# Study questions: a two-helix binder for a BLUF domain-containing protein

The target is a BLUF domain-containing protein from Hymenobacter.

Target sequence: MRLFHLIYQSQALTAFTQPELVELLRKSWTYNLDHHVTGMLLHAPNGQFLQVLEGEEAAVHQLYHNRIAHDPRHEHLIVLSEGTSATQAFPDWCMSFRASPGLPAQPGYYAPTALYLRVSNLTRATPELKRLLLDFAMGYDDSALCESMIGSKR

Starting binder sequence: SERERRRRRRIRFNRQLIRPAAILMRHAERVIRESDDEDEREEARRNLRRAQRNYRIGRARLRRALAEQ

Every structure and every binding effect described here was computed by a model; none was measured in a laboratory.

1. Does changing L to A at position 17, together with R to E at position 63, strengthen how the binder holds onto the target? No, binding is predicted to get much weaker, and the starting sequence remains the parent. L17 sits on the binder's first helix and packs against the target's I78, a greasy strand residue. A17 only grazes the target's Q9. Position 63, on the second helix, has no steady contact before or after. A likely reason is that A is too small to fill the space L occupied, though the two changes are not separated.

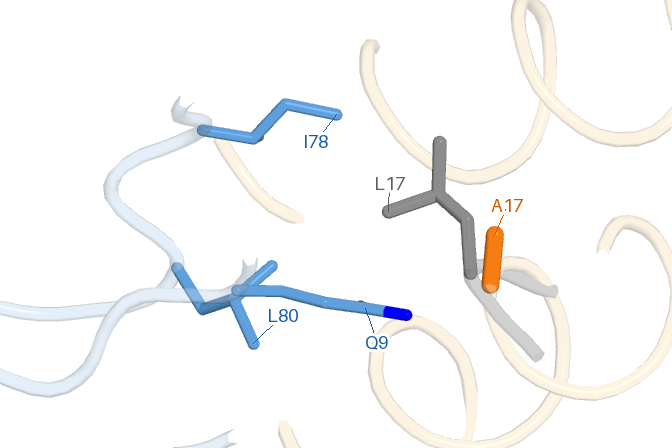
The L to A change at position 17, with the old side chain in gray, the new one in orange and the target's Q9, I78 and L80 in blue. Here and below, any dashes link polar atoms that lie close in one sampled model; only those that persist from model to model count as bonds in the text.

2. Does changing R to I at position 15 and R to A at position 30 confer improved recognition of the target? No, recognition is predicted to worsen by a large margin, so neither change is kept. Both positions lie on the first helix, and both R side chains form salt bridges: R15 with the target's E147, R30 with the target's E128, which it also packs against. I15 and A30 have no steady contact. Uncharged side chains cannot replace those charge pairs, which probably contributes, but the pair doesn't show which loss matters more.

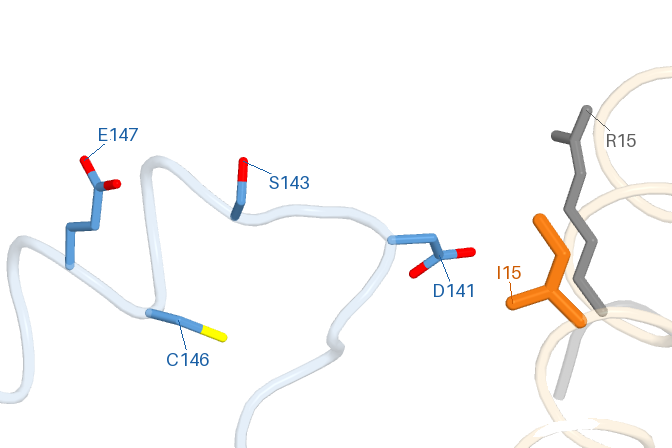
The R to I change at position 15, near the target's D141, S143, C146 and E147.

3. I'm curious, and would appreciate your insight, about whether changing L to I at position 17 and L to Y at position 66 leaves the target bound more firmly than the parent sequence does. No, much less firmly, according to the prediction, and the parent is unchanged. On the first helix, I17 still packs on the target's I78. On the second, L66 had no steady contact, while Y66 packs on the target's C146 and I150. Elsewhere R15 gains an H-bond to the backbone of D142, and the binder's N47 loses its H-bond to S81. That one loss hardly accounts for so large a drop; the contacts leave it mostly unexplained.

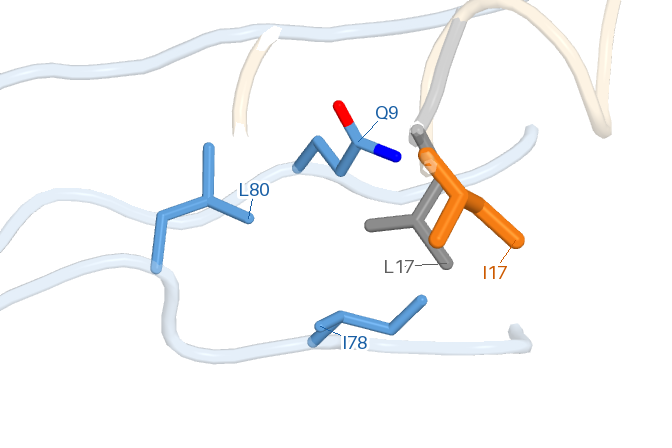
The L to I change at position 17, with the target's Q9, I78 and L80.

4. Suppose someone swapped in V for N at position 47 and T for R at position 50. Would that be an upgrade for binding? No, a large downgrade is predicted, and both original residues stay. They sit on the second helix, facing a target strand. N47 packs on S81 and H-bonds to it and to the backbone of E82; R50 packs on V79, L80 and E82 and forms a salt bridge with E82. The model can't place the variant reliably, so its new contacts can't be read. V and T carry no charge to pair with E82, and V cannot make N's side-chain H-bonds, a plausible reason for the drop.

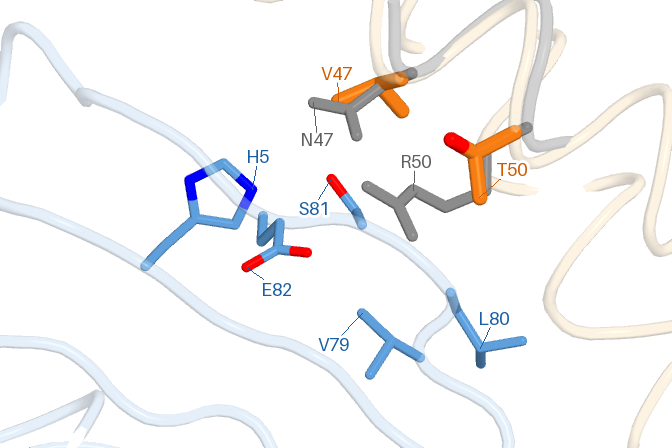
The N to V change at position 47 and the R to T change at position 50, laid onto the earlier design's pose, with the target's H5, V79, L80, S81 and E82.

5. Pick the right word for the predicted binding of the variant with R changed to Q at position 50: stronger or weaker? Weaker, and by a lot; R50 stays in the parent sequence. This change stands alone, so the result belongs to position 50. In the parent, R50 packs along V79, L80 and E82 of the target and pairs its positive charge with E82. The variant again has no trustworthy pose. Q is polar but neutral, so the likeliest loss is the attraction to the negative E82.

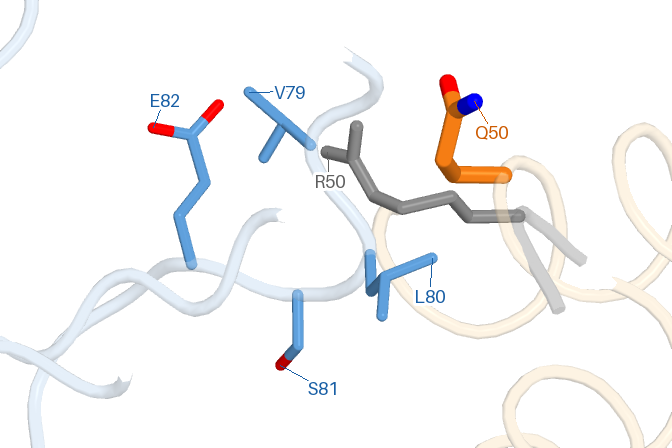
The R to Q change at position 50, with the target's V79, L80, S81 and E82.

6. Does changing R to H at position 15 and I to L at position 18 strengthen how the binder holds onto the target? No, binding is predicted to get weaker, and the parent sequence keeps R15 and I18. On the first helix, R15 has its salt bridge with the target's E147, while H15 has no steady contact. Position 18 touches nothing steadily in either version. H is shorter than R and often uncharged, which may explain the lost pairing. The whole pose also shifts, so the drop can't be pinned on one residue.

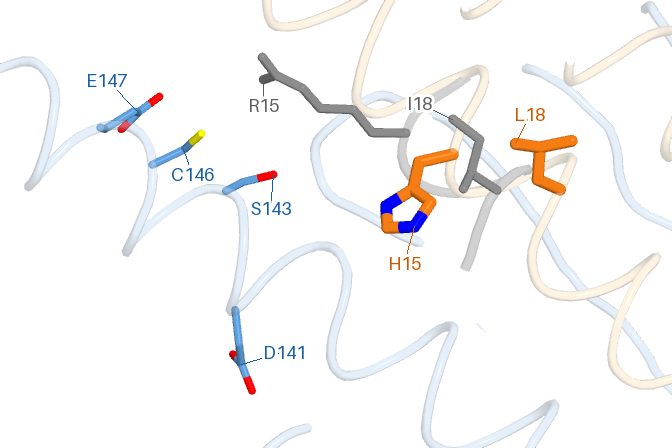
The R to H change at position 15 and the I to L change at position 18, with the target's D141, S143, C146 and E147.

7. Does changing H to L at position 27 confer improved recognition of the target? Yes, recognition is predicted to improve, and L27 joins the parent sequence. This first-helix residue sits by the start of a target helix. H27 H-bonds to T126 and packs on T126 and E128; L27 packs only on E128. On paper that is a loss of contacts, so they don't explain the gain. What the result does suggest is that the H-bond to T126 is dispensable.

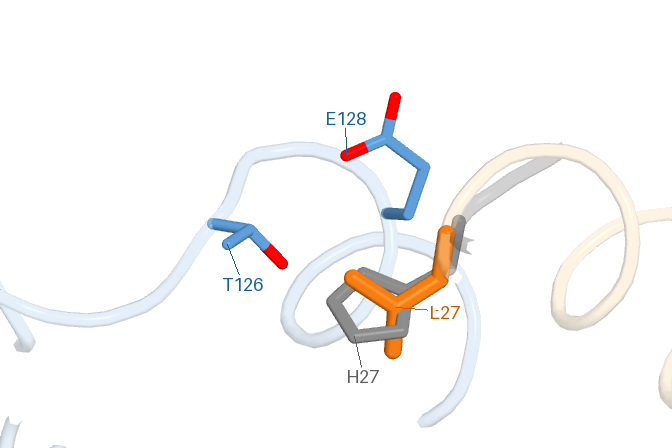
The H to L change at position 27, with the target's T126 and E128.

8. I'm curious, and would appreciate your insight, about whether changing E to L at position 40 leaves the target bound more firmly than the parent sequence does. No, less firmly, by the model's estimate, and E40 stays. On the second helix, E40 H-bonds to the backbone of the target's A86. L40 packs on T84 instead. Meanwhile R30, on the other helix, loses its packing on T126, P127 and E128. L has no polar group with which to replace the H-bond, which probably accounts for part of the drop.

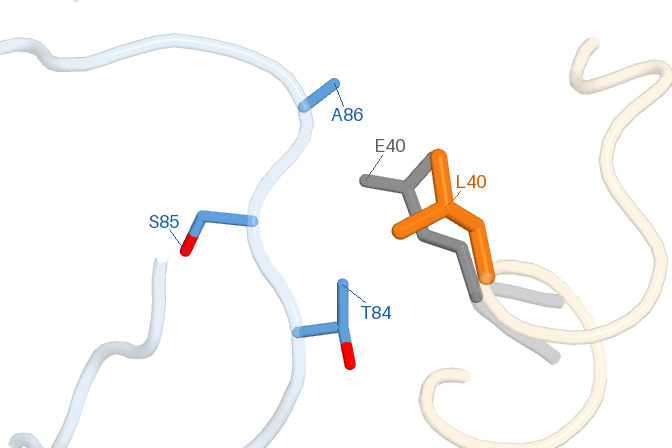
The E to L change at position 40, with the target's T84, S85 and A86.

9. Suppose someone swapped in F for L at position 24. Would that be an upgrade for binding? No, a downgrade is predicted, so L24 remains. In the parent, this first-helix residue packs on the target's L80. F24 touches more: I7, L80, S81 and L132. P20, R50 and N54 of the binder gain contacts too. But I23 next door loses its packing on L132 and D135, and R30 loses T126. A bulkier ring may be crowding its neighbors, a reminder that more contacts at one position need not mean a better fit overall.

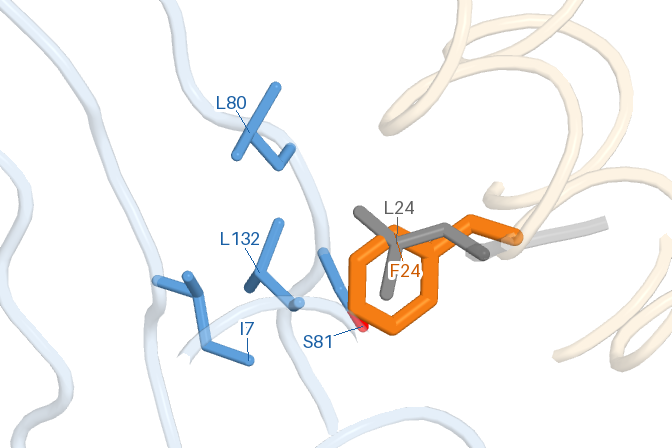
The L to F change at position 24, with the target's I7, L80, S81 and L132.

10. Pick the right word for the predicted binding of the variant with L changed to K at position 24: stronger or weaker? Weaker, by a large margin, and the parent sequence keeps L24. That L packs on the target's L80. The variant has no dependable pose, so what K24 would touch is unknown. The probable reason is simple: a charged side chain is poorly suited to a spot beside greasy L80.

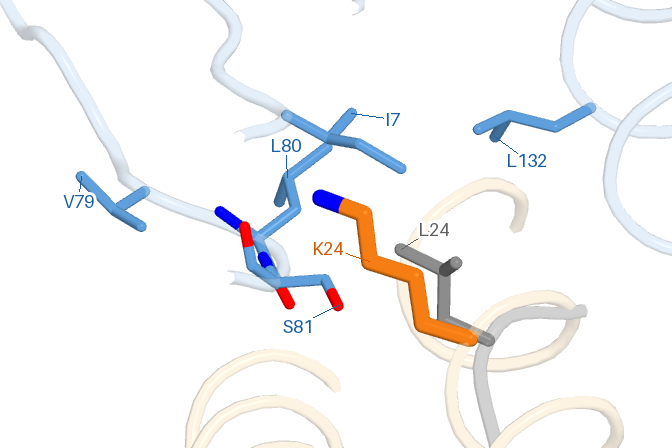
The L to K change at position 24, laid onto the earlier design's pose, with the target's I7, V79, L80, S81 and L132.

11. Does changing R to K at position 30 and R to E at position 50 strengthen how the binder holds onto the target? No, binding is predicted to get much weaker, and both R residues stay. R30, on the first helix, packs on T126, P127 and E128 and forms a salt bridge with E128. R50, on the second, packs on V79 and L80, H-bonds to the backbone of V79 and pairs with E82. The variant's pose is unreliable. K keeps the positive charge at 30, but E50 would set negative against negative at E82, a likely problem. The effect of K30 alone remains unknown.

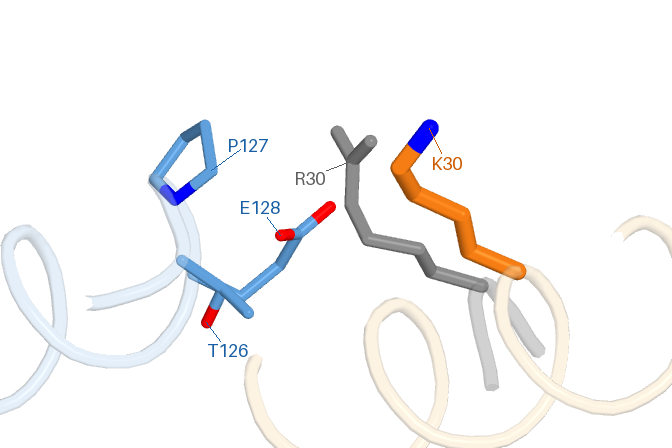
The R to K change at position 30, with the target's T126, P127 and E128.

12. Does changing D to E at position 39 and E to V at position 43 confer improved recognition of the target? Yes, recognition is predicted to improve, and both changes enter the parent sequence. Both lie on the second helix. D39 has a salt bridge with the target's R2; E39 keeps it and adds packing and an H-bond to T84. E43 packs on G83 and T84 and H-bonds to T84; V43 keeps only the packing. In addition, the binder's R19 no longer sits close to the like-charged R131. The longer E may reach T84 more easily than D, but the two changes aren't tested apart.

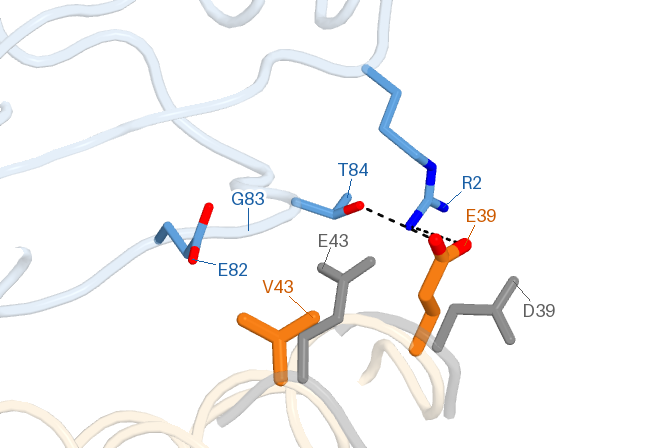
The D to E change at position 39 and the E to V change at position 43, with the target's R2, E82, G83 and T84.

13. I'm curious, and would appreciate your insight, about whether changing A to S at position 51 leaves the target bound more firmly than the parent sequence does. No, just as firmly, as far as the model can tell, and A51 is retained. A51, on the second helix, has no steady contact; S51 merely grazes the target's L80. L17 gains packing on I78, with no predicted benefit overall. Since S is nearly as small as A, a minor effect at this edge position is unsurprising.

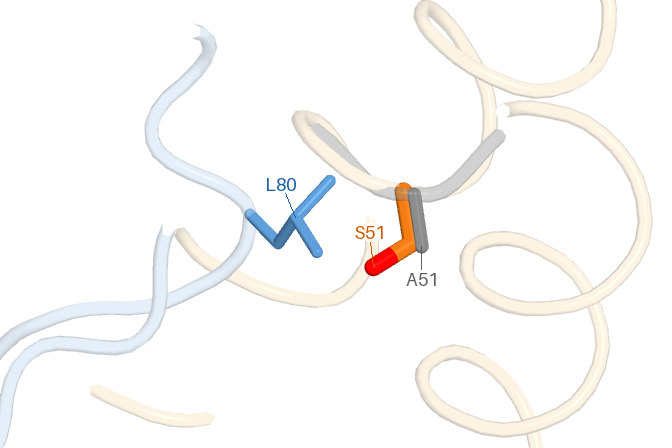
The A to S change at position 51, with the target's L80.

14. Suppose someone swapped in A for P at position 20 and S for D at position 36. Would that be an upgrade for binding? Yes, an upgrade is predicted, and both changes are carried forward. P20, on the first helix, only grazes Q9 and L132; A20 lightly touches those and L80. Position 36, in the loop between the helices, has no steady contact either way. The clearer shift is at F13, whose backbone gains an H-bond to the target's Q9 and whose ring packs on Q9 and S10. In exchange, the backbone of Q16 loses its H-bond to Q9, L27 loses L129 and R30 loses T126. The smaller A may let the helix settle differently, but the share due to each change is unknown.

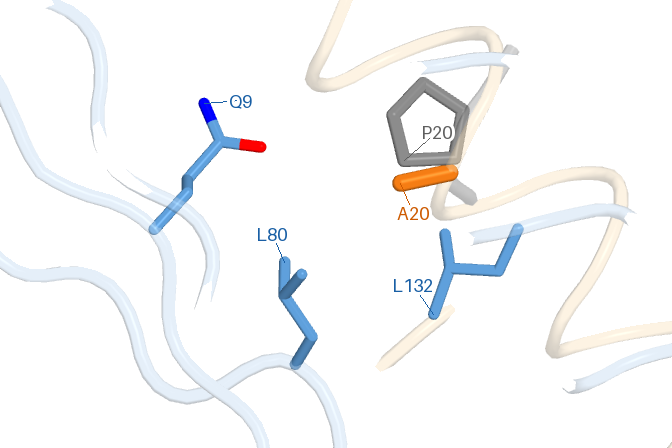
The P to A change at position 20, with the target's Q9, L80 and L132.

15. Pick the right word for the predicted binding of the variant with L changed to K at position 27: stronger or weaker? Neither; about equal, so the parent sequence keeps L27. In the parent, L27 packs on T126 and E128 of the target. K27 packs on E128 alone. The positive charge of K near the negative E128 may make up for the lost contact with T126. A greasy side chain is evidently not essential here.

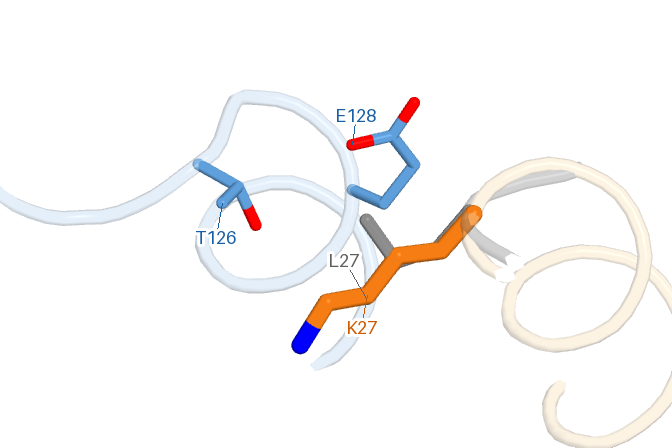
The L to K change at position 27, with the target's T126 and E128.

16. Does changing L to M at position 17 and R to I at position 19 strengthen how the binder holds onto the target? No, binding is predicted to stay roughly where it was, and neither change is adopted. On the first helix, M17 packs on Q9 and I78 just as L17 does, as might be expected of two greasy side chains of similar size. R19 has a salt bridge with the target's D135, while I19 only grazes it. A20 gains packing on L80, which may offset that loss, though the pair can't settle it.

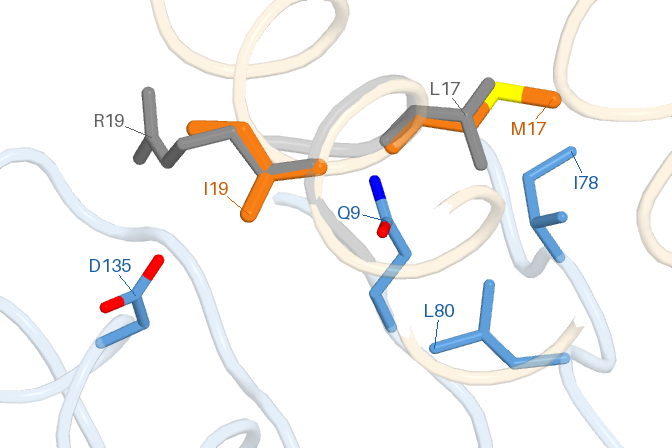
The L to M change at position 17 and the R to I change at position 19, with the target's Q9, I78, L80 and D135.

The best design overall is therefore the starting sequence with five changes: P to A at 20, H to L at 27, D to S at 36, D to E at 39 and E to V at 43. It is predicted to bind far better than the start.

Final binder sequence: SERERRRRRRIRFNRQLIRAAAILMRLAERVIRESSDEEEREVARRNLRRAQRNYRIGRARLRRALAEQ

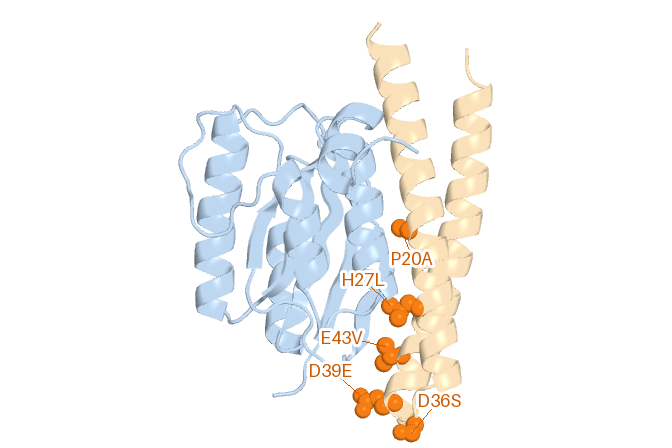
The whole final complex, with the target in pale blue, the binder in pale orange and the side chains that differ from the start as orange spheres.

What does this target want from a binder? The predictions favor two helices with different jobs. On the first, greasy side chains cover the target's greasy patches: F13 over Q9, Q11, Q48 and I78, L17 on I78, I23 on L132, and L24 on L80 and L132. F13 and I23 were never varied, so their importance is inferred from contacts alone. Position 24 favors L over both a larger ring and a charge. Position 17 appears to accept M, while the variants with A or I there fared badly alongside second changes.

On the second helix, the predictions favor charge and polarity matched to the target: R50 against E82, the clearest single requirement, with N47 at S81 and E82, E40 at the backbone of A86, and E39 at R2 and T84. V43 suits the patch by G83, though it arrived together with E39. On the first helix, R30 opposite E128 looks worth keeping, and R15 may be, but neither was tested alone. Position 27 is forgiving: L and K are predicted to be equal there, and L better than H.

Avoid removing or reversing the charge facing E82, placing a charge beside L80, and judging a change by its contact count alone.